The surface that this binder covers, on a plasmid stabilization protein from Xanthomonadaceae, is a largely nonpolar stretch of helix beside a patch of strands and loops bearing aromatic and charged side chains.

Target sequence: MRVYWPPSAHAKPLEIQAYLKEHVPAMAKAVTVALARRALELGHSPAMGRALPRYAPAEVRELLERPYRLIYRVTPTQVDILTVLHYRQLMPSDLTDLQTLSAFGLV

Starting minibinder, 71 residues: NKRERIEFIIDAAELAMRQAVETGDVENLEQLIKFLERLAKENPEFSPILRRLIRYFRRKLEELKKAQESQ

The predicted pose of the binder on its target:
Amino acid sequence: MRVYWPPSAHAKPLEIQAYLKEHVPAMAKAVTVALARRALELGHSPAMGRALPRYAPAEVRELLERPYRLIYRVTPTQVDILTVLHYRQLMPSDLTDLQTLSAFGLV
Amino acid sequence: NKRERIEFIIDAAELAMRQAVETGDVENLEQLIKFLERLAKENPEFSPILRRLIRYFRRKLEELKKAQESQ
Repeated sequence: MRVYWPPSAHAKPLEIQAYLKEHVPAMAKAVTVALARRALELGHSPAMGRALPRYAPAEVRELLERPYRLIYRVTPTQVDILTVLHYRQLMPSDLTDLQTLSAFGLV
Repeated sequence: NKRERIEFIIDAAELAMRQAVETGDVENLEQLIKFLERLAKENPEFSPILRRLIRYFRRKLEELKKAQESQ
């Protein structure tokens, strides 16, 4: 199944990378690659993440790559990456708010 | 708070080190280990968990170096 990164979600890995390069540069490349590879696994196993039924009727799931969470939607034809959050970020009540939420709420 | 920030950094570093091992990136893994050593020195309350991680990934680093030398 195809994994699609909408334009709004493309910014999340770049924001993560920019922050890490500035503050913890040794991590930046490896974290970015790990997130991209984790997302590609969804193409083979779209149901591997935990379902988030609060967003029904949309099939929204979360896939852990600690300390990050990949939030994605499964459709009949593809997987859409909605955002990347870190594990302590609160989940908004509206699906559209997921797509505008910053992935870099630092602890 | 500082404790939560350090815990996040440790978790992100472990992710980065696992990725470096998987891709065979010896240089990056060395840099990450050095970063954790500094973190442990600067944050003694985290030293037990940090030294456990450092020991584990030093072993992985040596395994990678040996595998690449055999090629």

The binder's first helix supplies most of the contacts, setting Phe8 against the target's Pro67, Tyr68 and His86, and Leu15 against its Ala34, Glu65 and Tyr68. The first and second helices both touch target Met27. Each round applies substitutions to the baseline, the best design so far. All structures and outcomes are computational predictions, not measurements.

Round 1 makes the substitution L32V and brings a large predicted gain. On the binder's second helix, valine touches target Ala26 and Met27, just as leucine does. The contacts do not explain the gain, though a shorter side chain may fit more easily here. Val32 enters the baseline.

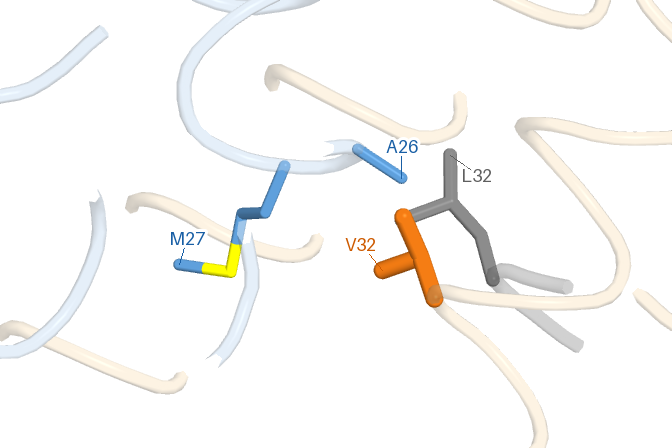
L32V beside target Ala26 and Met27, with the old side chain in gray, the new one in orange and target residues in blue. The close-ups each come from a single predicted structure, whose polar contacts are dashed; the discussion ignores those that don't recur across predictions.

In round 2, F8M with A13F is predicted to destabilize the complex greatly. Binder Met8 keeps target Ile16 and His86 but loses the ring's contacts with Pro67, Tyr68 and Leu106, while binder Phe13 puts much more bulk beside target Met27. Either change could be responsible, and neither is kept.

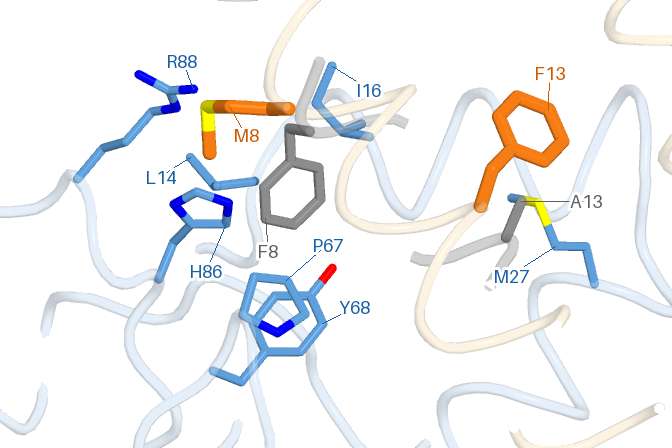
F8M and A13F with target Ile16, Met27, Pro67, Tyr68 and His86.

Round 3 pairs V32S with F35Y, and predicted affinity is about unchanged. Binder Ser32 retains target Met27 but not Ala26, and Tyr35 covers target Val24 and Met27 as phenylalanine does. Small size may therefore matter more than hydrophobicity at position 32. The baseline stands.

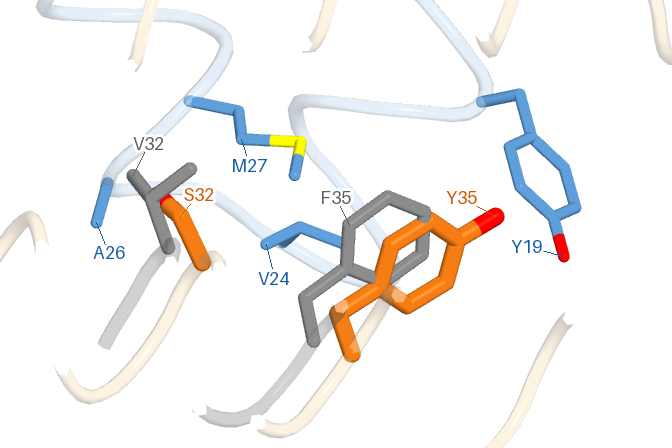
V32S and F35Y with target Val24, Ala26 and Met27.

L15I and Q19E, in round 4, give a large predicted loss and are discarded. Binder Ile15 keeps target Tyr68 but trades Ala34 and Glu65 for Val31 and Pro67, while binder Glu19 adds a salt bridge to target Arg37. Isoleucine branches nearer the backbone than leucine and may fill this site less well.

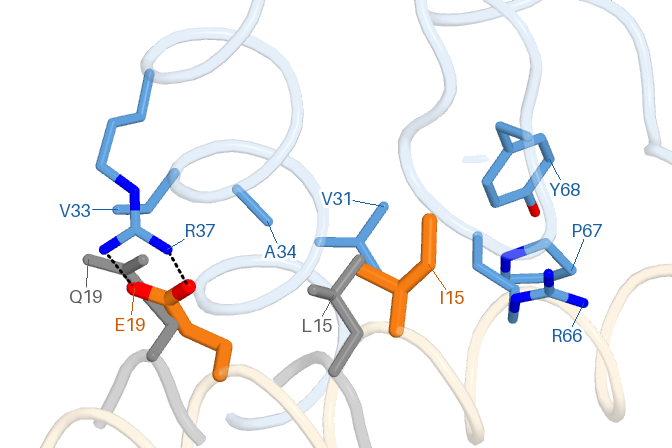
L15I and Q19E with target Val31, Ala34, Arg37, Pro67 and Tyr68.

Round 5 takes Q19E alone, which is predicted to be tolerated, without gain. Glutamate preserves the packing against target Ala30, Val33 and Ala34 and pairs with Arg37, an attraction perhaps offset by the cost of shedding water. It is not adopted, but its neutrality points to L15I as the source of the preceding loss.

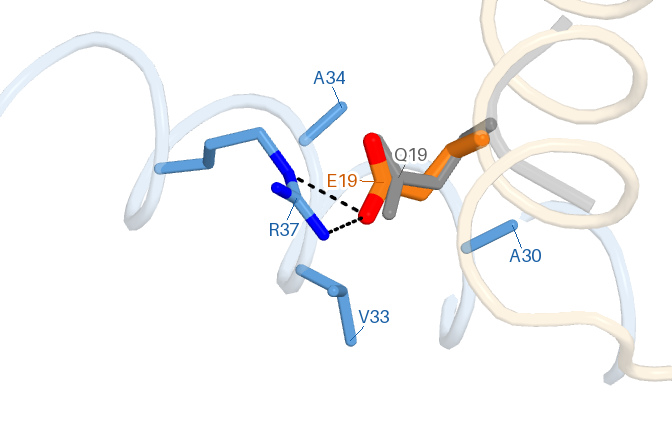
Q19E with target Ala30, Val33, Ala34 and Arg37.

With A13V in round 6, predicted affinity decreases sharply. Both side chains touch target Met27, but elsewhere binder Phe8 leaves target Pro67 and Tyr68, and binder Asp11 switches from target Arg66 to Arg88. The added bulk may displace the first helix, and valine also favors helices less than alanine does. Ala13 stays.

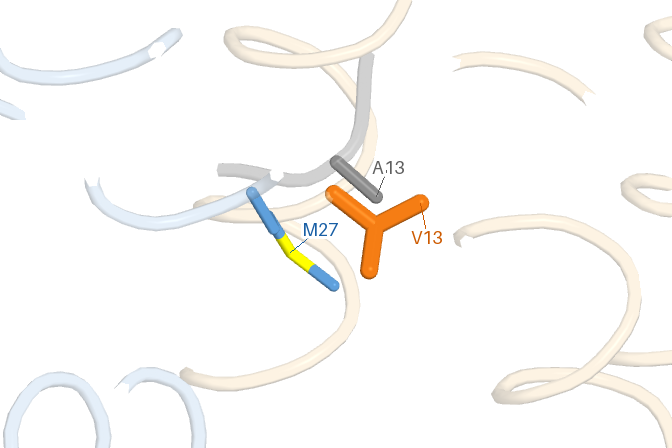
A13V beside target Met27.

Round 7 combines R5I and D11E, for a predicted loss. Binder position 5 only grazes target Ile16 in either form, and Glu11 keeps the salt bridge to target Arg66 and the contact with Pro67. Farther along, binder Leu15 loses target Glu65 and Tyr68, a shift that cannot be assigned to either substitution. Both are dropped.

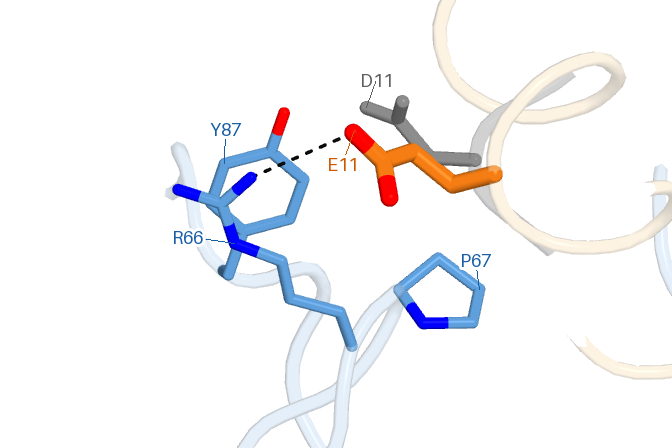
D11E with target Arg66, Pro67 and Tyr87.

In round 8, I9S with F35Y is predicted to be severely damaging. Binder Ile9 brushes target Ile16, Tyr19 and Met27, whereas serine brushes only Met27. Binder Tyr35 retains its position's contacts and is tolerated in round 3, so the likelier cause is a small polar residue at position 9, facing nonpolar surface. The baseline is unchanged.

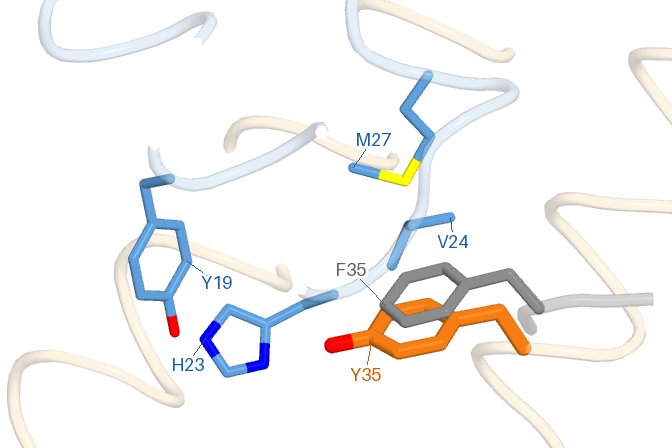
F35Y with target Tyr19, His23, Val24 and Met27.

Round 9 introduces L15Q, and the predicted loss is large. Leucine lies against target Ala34, Glu65 and Tyr68; with glutamine, the binder cannot be placed reliably, so the new contacts are unknown. A polar amide plausibly suits this site poorly, and Leu15 remains.

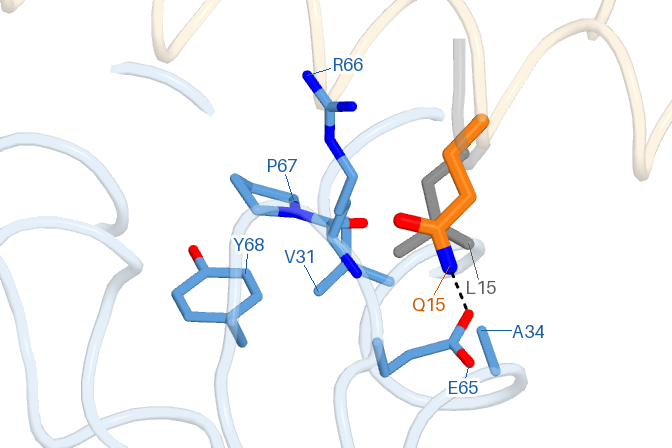
L15Q with target Ala34, Glu65, Pro67 and Tyr68.

Q19E returns with A20L in round 10, and predicted affinity increases. Binder Ala20 has no consistent partner, but leucine reaches target Ala30, while binder Glu19 again pairs with target Arg37. Since Q19E alone is neutral, the added nonpolar contact probably supplies the gain, alone or together with the salt bridge. Both substitutions join the baseline.

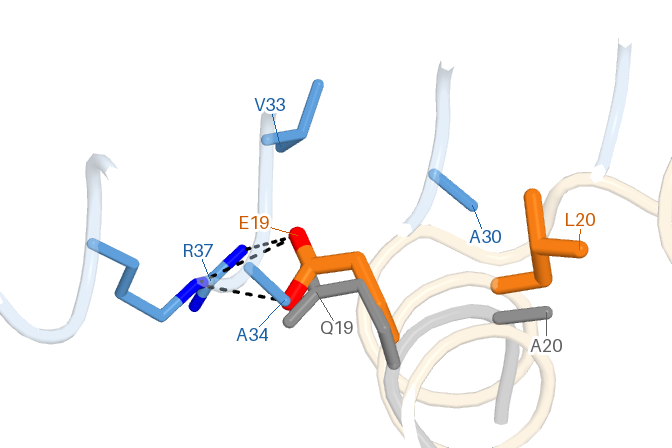
Q19E and A20L with target Ala30, Val33, Ala34 and Arg37.

Round 11, A12N with Q31E, leaves predicted affinity about level. Binder Ala12 touches target Pro67, whereas asparagine lies against target Leu20 and Tyr68 and hydrogen bonds to Gln17 and Tyr68. Binder position 31 still only skims target Ala26. The salt bridge from binder Glu4 to target Arg88 disappears, possibly cancelling the new bonds, and the pair is not retained.

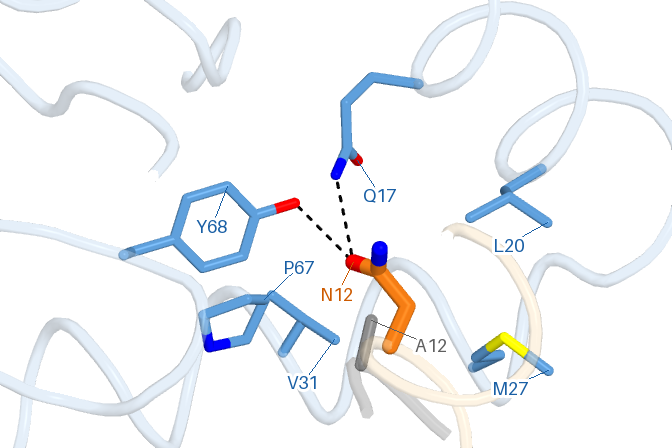
A12N with target Gln17, Leu20, Pro67 and Tyr68.

In round 12, Q31E and K34R are predicted to be neutral. On the binder's second helix, Glu31 rests more fully on target Ala26, while neither lysine nor arginine at position 34 holds a contact with the target. The baseline stays as it is.

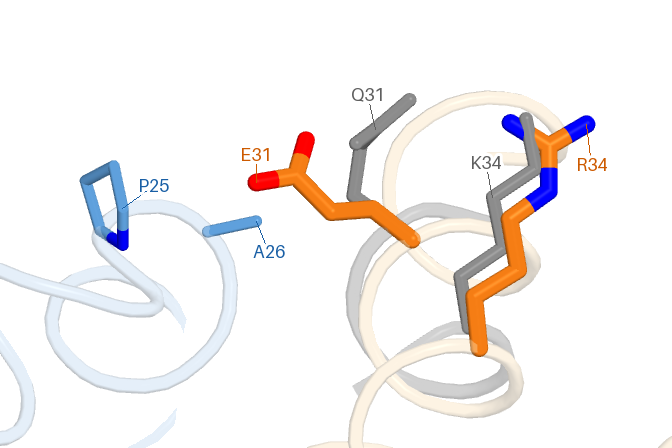
Q31E and K34R with target Pro25 and Ala26.

Round 13 joins I9L to A12N and is predicted to stabilize the complex. Binder Leu9 packs against target His23, replacing isoleucine's glancing contacts with Ile16 and Met27. Binder Asn12 again meets target Leu20 and hydrogen bonds to Tyr68, whose hydroxyl is a natural partner for an amide. Round 11 suggests that asparagine is not sufficient, but neither substitution is tested alone. Both are carried forward.

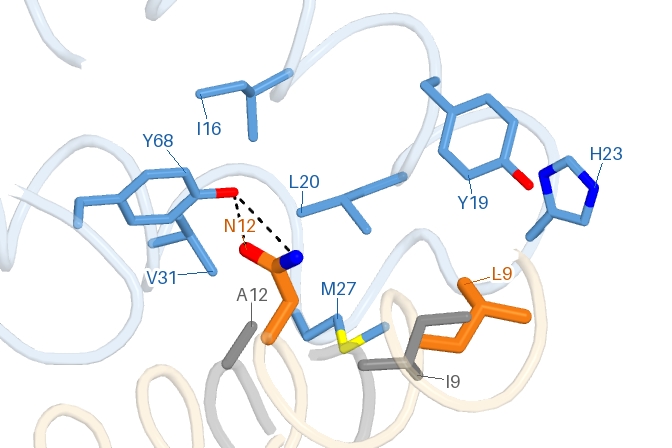
I9L and A12N with target Ile16, Leu20, His23, Met27 and Tyr68.

A13L, in round 14, produces a large predicted loss and is rejected. Leucine touches target Met27 as alanine does, but binder Leu9 loses target His23. Because leucine is comfortable in helices, crowding is a better common explanation for the losses at position 13 than helix preference.

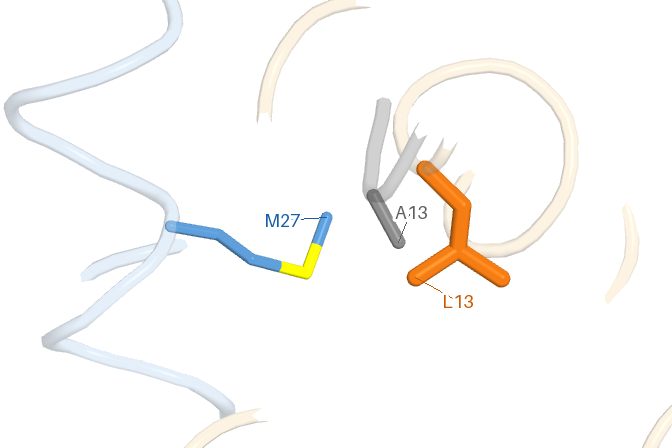
A13L beside target Met27.

Round 15 makes L20I, and predicted affinity decreases. Either isomer reaches target Ala30, yet with isoleucine the contact between binder Leu9 and target His23 is lost. Branching near the backbone may alter how the helix sits, and the baseline keeps leucine.

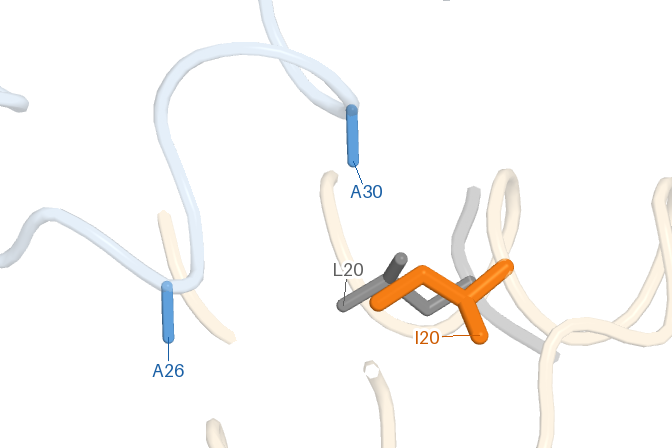
L20I with target Ala26 and Ala30.

Round 16 applies A13V to the present baseline, where it is predicted to be strongly damaging. Valine still touches target Met27, and binder Gln31 loses target Ala26. New salt bridges, from binder Asp11 and Glu22 to target Arg88 and Arg37 respectively, do not compensate. The result again suggests too little room, and alanine is retained.

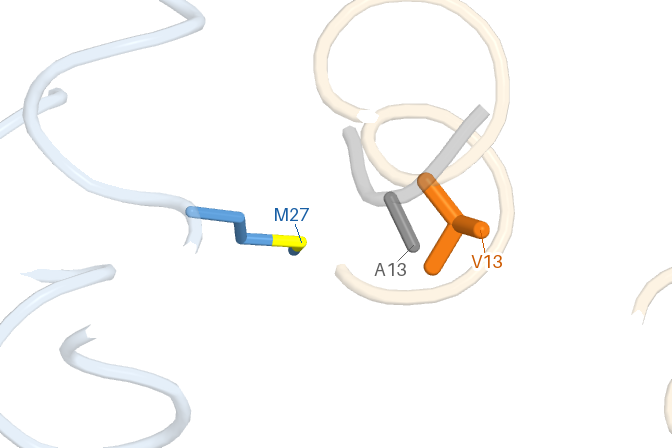
A13V next to target Met27.

In round 17, R5I with F8Y is predicted to destabilize the complex. Binder Tyr8 keeps target His86 but exchanges Tyr19 for Ile16, and the faint contact of binder position 5 moves the same way. Binder Leu9 also parts from target His23. The added hydroxyl may disturb the packing, although the two effects cannot be separated. Neither substitution is kept.

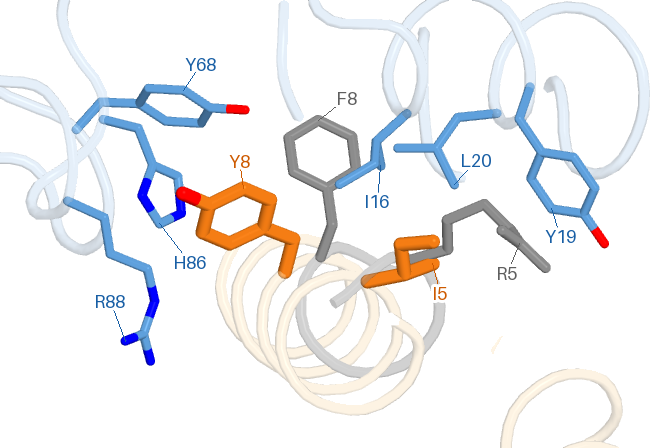
R5I and F8Y with target Ile16, Tyr19, Leu20 and His86.

Round 18 brings E14F and R18S, with no appreciable predicted change. Binder Glu14 gives up a salt bridge to target Arg66, and binder Arg18 a hydrogen bond to that residue's backbone; neither replacement keeps a steady contact. Relief of the repulsion between the two arginines may balance these losses. The baseline holds.

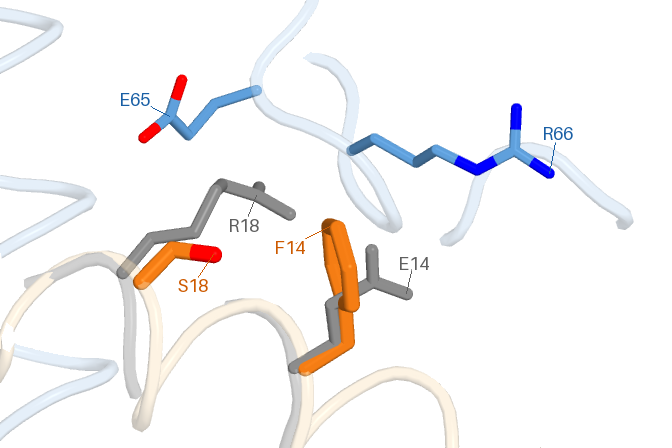
E14F and R18S with target Glu65 and Arg66.

The best design overall is that of round 13, which carries I9L, A12N, Q19E, A20L and L32V. It shows a large predicted gain over the start, and its interface is modelled with confidence.

Final sequence: NKRERIEFLIDNAELAMRELVETGDVENLEQVIKFLERLAKENPEFSPILRRLIRYFRRKLEELKKAQESQ

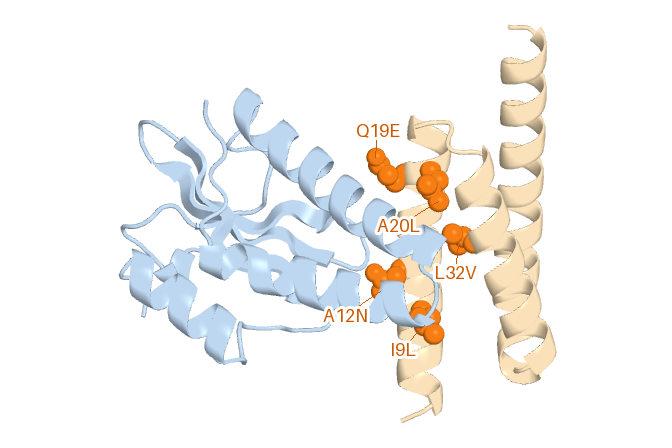
The final complex, with the target in pale blue, the binder in pale orange and the side chains that differ from the start as orange spheres.

For this target, the predictions favor compact binder side chains around its Met27: alanine at position 13, and valine rather than leucine at 32. They favor leucine at binder position 15, against target Ala34 and Tyr68, and at 20, against target Ala30. Binder Leu9 and Asn12 are favored as a pair, the first covering target His23 and the second hydrogen bonding to target Tyr68. Phenylalanine remains the best-supported choice at binder position 8, beside target Tyr19 and His86, though its replacements appear only in combinations.

The predictions weigh most clearly against enlarging binder position 13, placing isoleucine or glutamine at 15, or placing isoleucine at 20, and less directly against serine at 9. Charged contacts appear more negotiable: binder Glu19 can pair with target Arg37 but brings no predicted gain alone, and binder Glu14 and Arg18 can be replaced together. On this surface, predicted affinity follows the size and shape of the packing side chains more closely than the addition of salt bridges.